This site on a bacterial tRNA-binding domain-containing protein poses a mixed chemical problem: a binder must satisfy exposed backbone, cover nonpolar side chains and accommodate both basic and acidic groups. All structures and binding effects described here are computed, and none is measured.

The target sequence: MRVPLSWLREYVDLPATETGRDVQAKLVSAGLEVERVEQLGADLKGPLAVGQVLTIEELEGFKKPIRFCTVDVGQANGTGEPQEIVCGARNFSVGDKVVVVLPGAVLPGNFAIAARKTYGRTSHGMICSGDELGMGDDGSGGIIVLPPEYEVGTDAIELLELVDEVLDIAVTPDRGYCLSLRGIARETAIAYGLPLRDPALLDVPARTRSATR

The starting minibinder, 73 residues long: GRDLRVIEEEEEDPYNIGLTLEDEDGNIIKASYPKDADDDNAELYFKMSSGSFFAFLPAKFYEKDGKRYARVN

A model of the two together, with the target as the first chain:
Amino acid sequence: MRVPLSWLREYVDLPATETGRDVQAKLVSAGLEVERVEQLGADLKGPLAVGQVLTIEELEGFKKPIRFCTVDVGQANGTGEPQEIVCGARNFSVGDKVVVVLPGAVLPGNFAIAARKTYGRTSHGMICSGDELGMGDDGSGGIIVLPPEYEVGTDAIELLELVDEVLDIAVTPDRGYCLSLRGIARETAIAYGLPLRDPALLDVPARTRSATR
Amino acid sequence: GRDLRVIEEEEEDPYNIGLTLEDEDGNIIKASYPKDADDDNAELYFKMSSGSFFAFLPAKFYEKDGKRYARVN
């Protein structure tokens, strides 16, 4: 079972300095088997921003469909000028909110981003999928389309919680009552002597919804 | 880092060379790099599943026993 530390902090008011390894040690002493602590986004560096698609142009004369886009990223690019991006994904339209990675960024797997001449244009970054950000496949078959209320230029690393620690908890027969995320939150609250918050008003993080795959 | 064997090279577009690479397990990987790249400091671009996918790894090309390789970090 994979338990994000950011999710756990919504249920238990852990000390602000507590790390995933501190929580691991506490839960192990309480009799849970925490096999590892995974660092999500340890190699992730911005800039990543919420963008709004301004224009889409189909590029002619290539073997596969490819599009040249302009995207408003606000001041995230330091200029306020529209970001020019070559993109092969087709699951978005003008006006959609997207996640844009800018030159100088590093994505999970140490993939670096730079301006690149390709398809007769220069691409100044990339429009991202969930898989490329370490969020796993969201089933869209393309790039992330964000809620329309998200503000252009907002830091997407913070917004999407892409930097996190994940506890990988082994469930054994003698600990079967900890099969749920709520069960882990309860055991954590007990181990720290802290109250368990009411989760009824909290959204489940996207990583938690896909953690078993 | 990993060592990837260069199986095939062909022009991808006016600026880039397309590569067919083989990893240690025999998996085939498609990539590209700029025509003006320095063999000792190349940017090796990988096609991602999303289609929004011009991310790269730093690479060095080298030869061993008459075969061409790319070492990526």

Substitutions are always in the binder, and each variant is built on the incumbent, the best design so far.

## Variant 1: G51→N/S52→L

These loop residues hydrogen-bond to target backbone, G51 at G88 and S52 at I127. The pair leaves the predicted association essentially unaltered. Both new residues only graze the target, and binder S50 loses its bond to target E132. The contacts do not explain why these losses cost so little. The starting design stays.

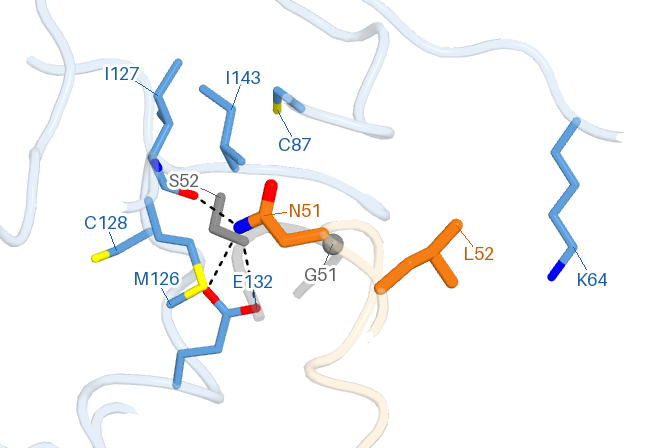
G51→N/S52→L near target C87, I127 and E132, with old side chains gray, new ones orange and target residues blue. Throughout, dashed lines are the polar contacts of just the one model drawn; the discussion ignores those that don't recur across predictions.

## Variant 2: N16→K/A55→H

N16, on strand 2, hydrogen-bonds to target R116 and the K117 backbone; A55, on strand 5, rests against target F111. This variant is predicted to bind less tightly and is dropped. No reliable pose emerges. Lysine beside two basic residues could be repelled, or histidine could be crowded.

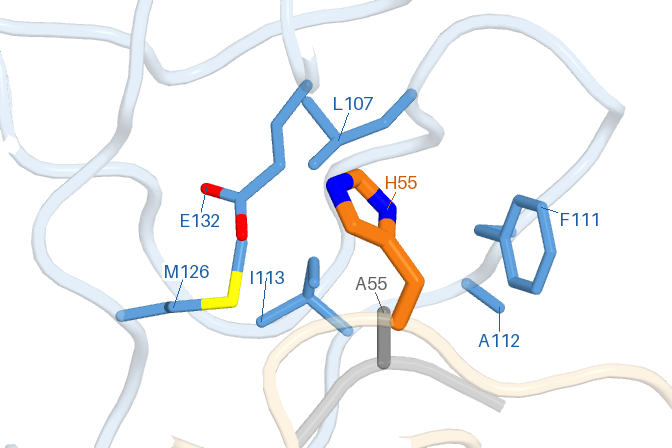
A55→H laid onto the earlier pose, near target F111, I113 and M126.

## Variant 3: N16→H

Here only the asparagine linking target R116 and K117 changes. Predicted affinity moves downward, again without a credible pose, so N16 stays. Its compact amide, both donor and acceptor, probably has a geometry that neither histidine nor lysine reproduces.

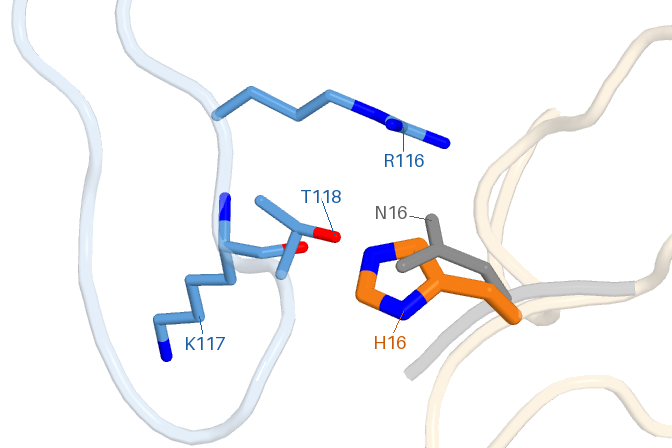
N16→H laid onto the earlier pose, beside target R116, K117 and T118.

## Variant 4: F53→Y/L57→K

Loop residue F53 only brushes the target, while L57 on strand 5 lies against target N110 and F111. With both substitutions, modelled binding is stronger, and this becomes the incumbent. K57 keeps the F111 contact and hydrogen-bonds to target G109's backbone, suggesting that a greasy stem with a polar tip suits the spot. Y53 bonds to target R116 through its backbone, and binder S49 reaches target D131. Either substitution could be responsible.

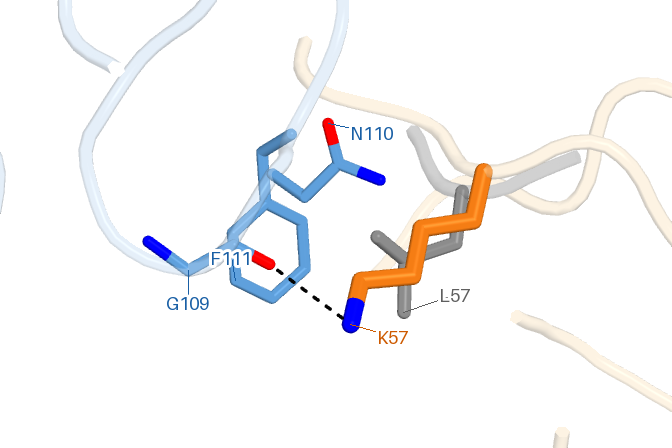
L57→K beside target G109, N110 and F111.

## Variant 5: M48→Q/K57→L

M48 covers target F111 and E132, and K57 holds target G109 and F111. The prediction is much worse binding, with no dependable pose, and the pair is discarded. Leucine cannot make lysine's hydrogen bond, but the starting design docks with it, so a more polar residue 48 may contribute too.

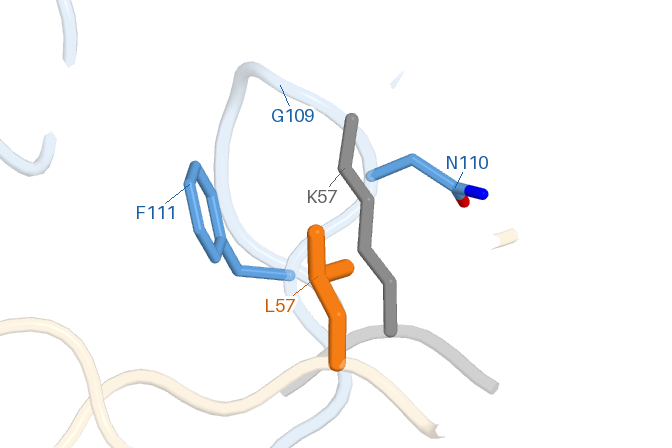
K57→L beside target G109, N110 and F111.

## Variant 6: S50→N/K57→F

S50 bonds to target E132 through both backbone and side chain; K57 caps the target G109 backbone. These substitutions greatly weaken the predicted association, and the incumbent stands. With no trustworthy pose, I can only suspect the lost lysine amine, a disturbed serine network, or both.

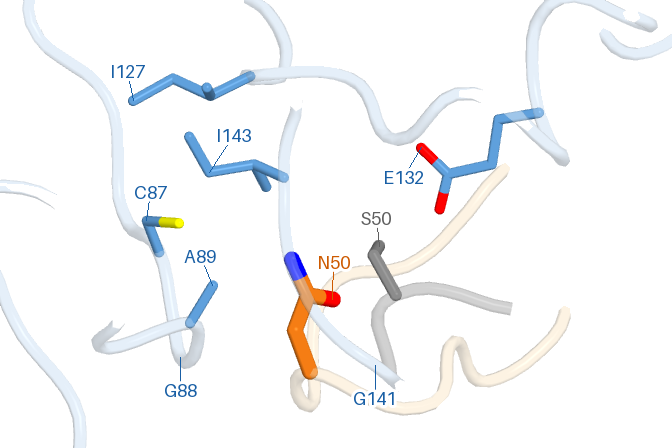
S50→N laid onto the earlier pose, near target G88, A89 and E132.

## Variant 7: D13→F/F56→M

Loop residue D13 hydrogen-bonds to target T118. F56 pairs its backbone with target A112 and covers A112 and A114. The variant is expected to bind far less tightly and is set aside. No convincing pose appears; losing a polar anchor or a flat packing surface could each be costly.

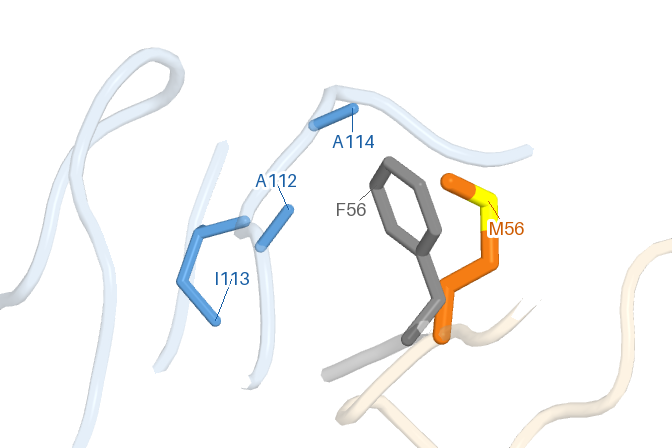
F56→M beside target A112, I113 and A114.

## Variant 8: E12→D/F54→N

E12 scarcely reaches target Y119, while F54 sits among target V86, R116, T118, S123 and M126. Computed affinity rises sharply, giving a new incumbent. N54 hydrogen-bonds to the backbones of target A114 and S123 and to the S123 hydroxyl, and nestles against G125 and M126. D12 contacts target K63 and forms a salt bridge with K64. The amide plausibly satisfies polar groups that a phenyl ring cannot, though the salt bridge may share the credit.

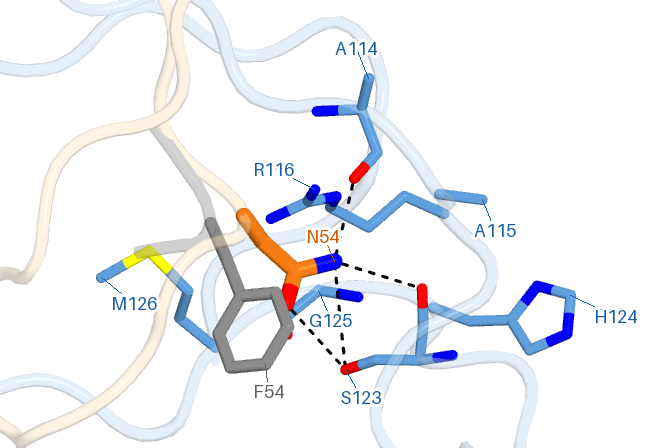
F54→N among target A114, S123, G125 and M126.

## Variant 9: Y53→I/A55→R

Y53 now hydrogen-bonds to target K64 as well as R116, and A55 touches target F111. Predicted binding is much weaker, so neither substitution is kept. I53 retains the backbone bond to R116 and meets target V86, T118 and Y119. R55 lies on target F111 and M126, both of which binder M48 loses, suggesting that arginine displaces the methionine.

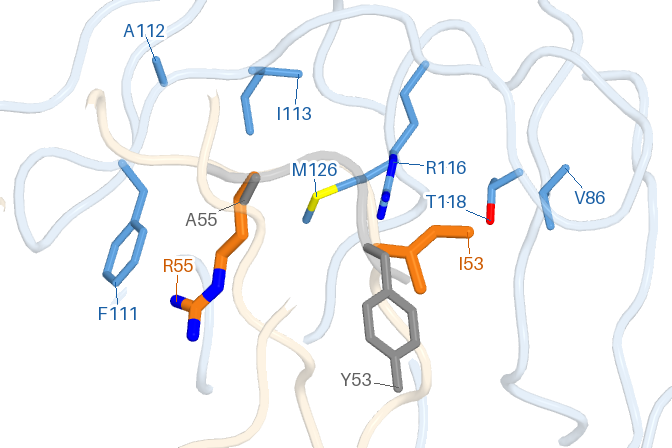
Y53→I/A55→R near target V86, F111, R116 and M126.

## Variant 10: Y53→D/F56→L

Y53 links target K64 and R116, while F56 covers target A112 and A114. The prediction is little change, and the incumbent remains. D53 exchanges the K64 bond for a salt bridge with R116; L56 keeps the backbone pairing but loses A114. A gain and a loss may cancel, or both may be minor.

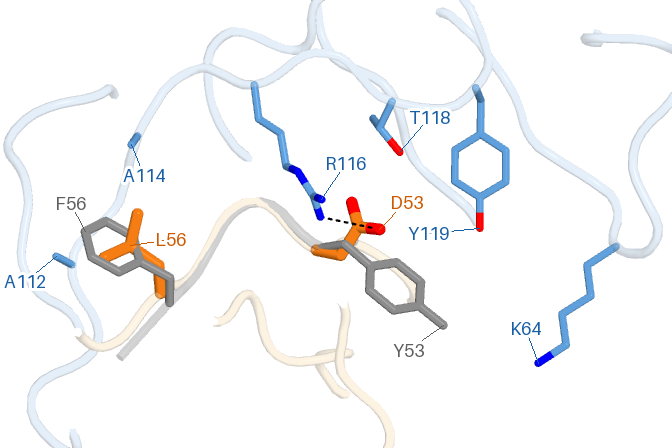
Y53→D/F56→L near target K64, A112, A114 and R116.

## Variant 11: S50→G/G51→T

S50 bonds to target A89 and E132, and G51 grazes target G88. The modelled association is about the same, so the pair is not adopted. G50 gives up those bonds, but T51 pairs with the G88 backbone, and the side chains of binder S49 and S52 take up E132. The loop seems able to redistribute its hydrogen bonds.

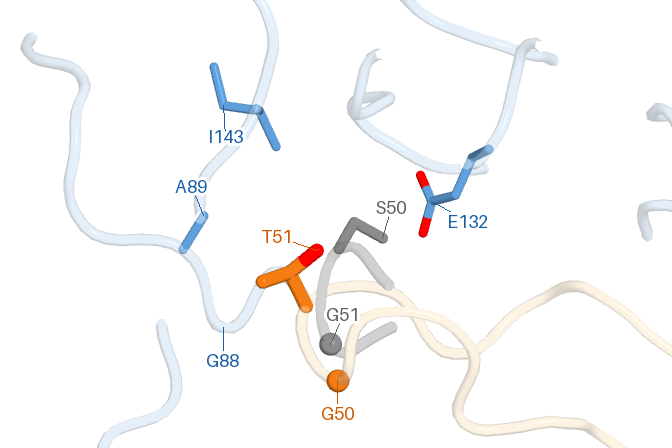
S50→G/G51→T near target G88, A89 and E132, with the old binder laid onto the new pose.

## Variant 12: S52→G

S52 hydrogen-bonds to target V86's backbone and touches M126. This variant is predicted to bind more tightly and becomes the incumbent. G52 itself makes little contact, but binder S50 settles onto target C128 and S129, and G51 pairs with target G88. Bonds to target A89 and K64 are lost. Glycine's conformational freedom probably lets its neighbours seat better.

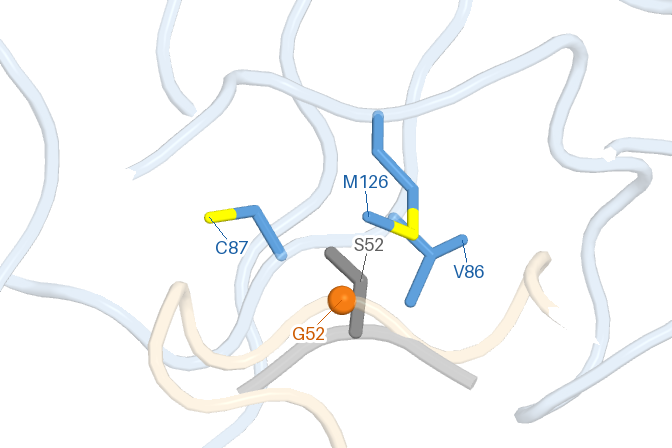
S52→G near target V86, C87 and M126.

## Variant 13: S32→F/Y53→Q

S32, on strand 3, hydrogen-bonds to target R116. Y53 bonds to the same arginine and now leans on target I66 and Y119. Predicted affinity falls steeply, and the incumbent holds. F32 merely lies against R116, while Q53 loses I66 despite new bonds to T118 and Y119. Since position 53 has tolerated aspartate, I suspect the missing serine hydroxyl, although this pair cannot settle it.

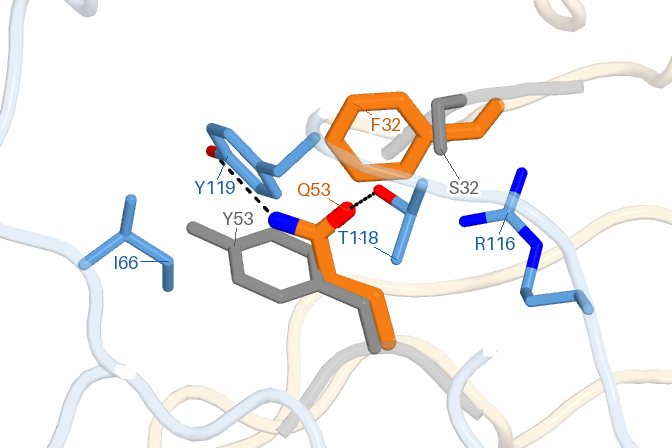
S32→F/Y53→Q near target I66, R116, T118 and Y119.

## Variant 14: D13→Y

D13 hydrogen-bonds to the backbone of target Y119. With tyrosine there, computed binding is far weaker, so aspartate stays. The pose shifts, and Y13 only skims target F62. The small carboxylate likely helps fix the binder's position, which would also fit the result with phenylalanine.

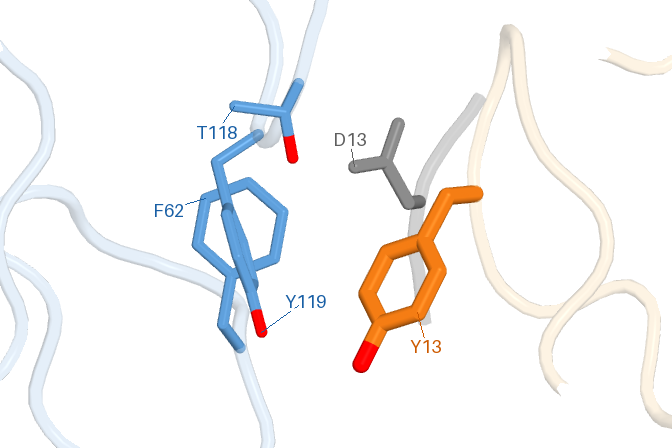
D13→Y near target F62, T118 and Y119.

## Variant 15: S32→Y

This time the serine bonded to target R116 changes alone. The prediction is worse binding, and S32 is retained. Y32 hardly engages the arginine; binder P34 contacts it instead, and Y53 loses its backbone bond to it. Both aromatics tried here forfeit serine's hydrogen bond, the likely common cost.

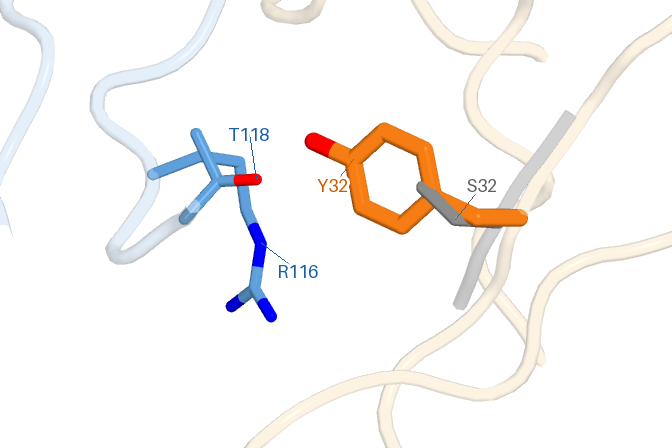
S32→Y near target R116 and T118.

## Variant 16: Y53→W/N54→Y

Y53 contacts target I66, Y119 and R116, while N54 ties together target A114 and S123. The pair greatly weakens the predicted association and is not carried forward. W53 keeps only its backbone bond. Y54 bonds to target V86's backbone but abandons asparagine's network, and binder M48 and S50 lose contacts too. The added bulk probably unseats the loop.

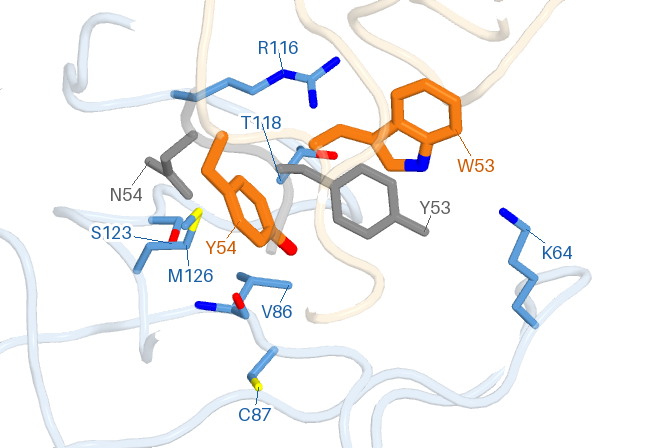
Y53→W/N54→Y near target V86, R116, S123 and M126.

## What the target wants

The best design overall is variant 12, carrying E12→D/S52→G/F53→Y/F54→N/L57→K. It has a confidently modelled interface and is predicted to bind far better than the start.

Its sequence: GRDLRVIEEEEDDPYNIGLTLEDEDGNIIKASYPKDADDDNAELYFKMSSGGYNAFKPAKFYEKDGKRYARVN

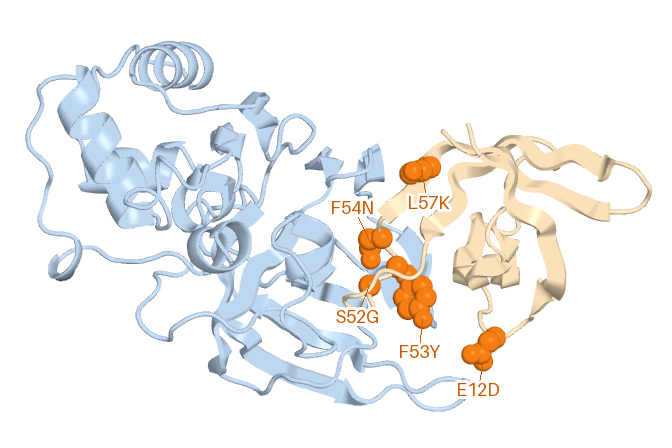
The final complex, target pale blue and binder pale orange, with side chains that differ from the start as orange spheres.

The predictions favor compact polar side chains along target residues 114 to 123: binder D13 for the Y119 backbone, N16 and S32 for R116, and N54 for A114 and S123. Single substitutions support the first three; the case for N54 rests on paired changes and contacts.

Around target F111, they favor nonpolar cover from binder F46, M48 and a small A55, with F56 pairing to target A112 and K57 reaching target G109. Near target G88, S129 and E132, they favor a flexible binder loop offering serine hydroxyls and backbone, with glycine at 52. Binder position 53 consistently bonds to R116 through its backbone, so its side-chain needs are less clear.

The main thing to avoid is trading a well-placed hydrogen bond for bulk: every variant introducing a ring at binder position 13, 16, 32, 54 or 57 is predicted to bind worse.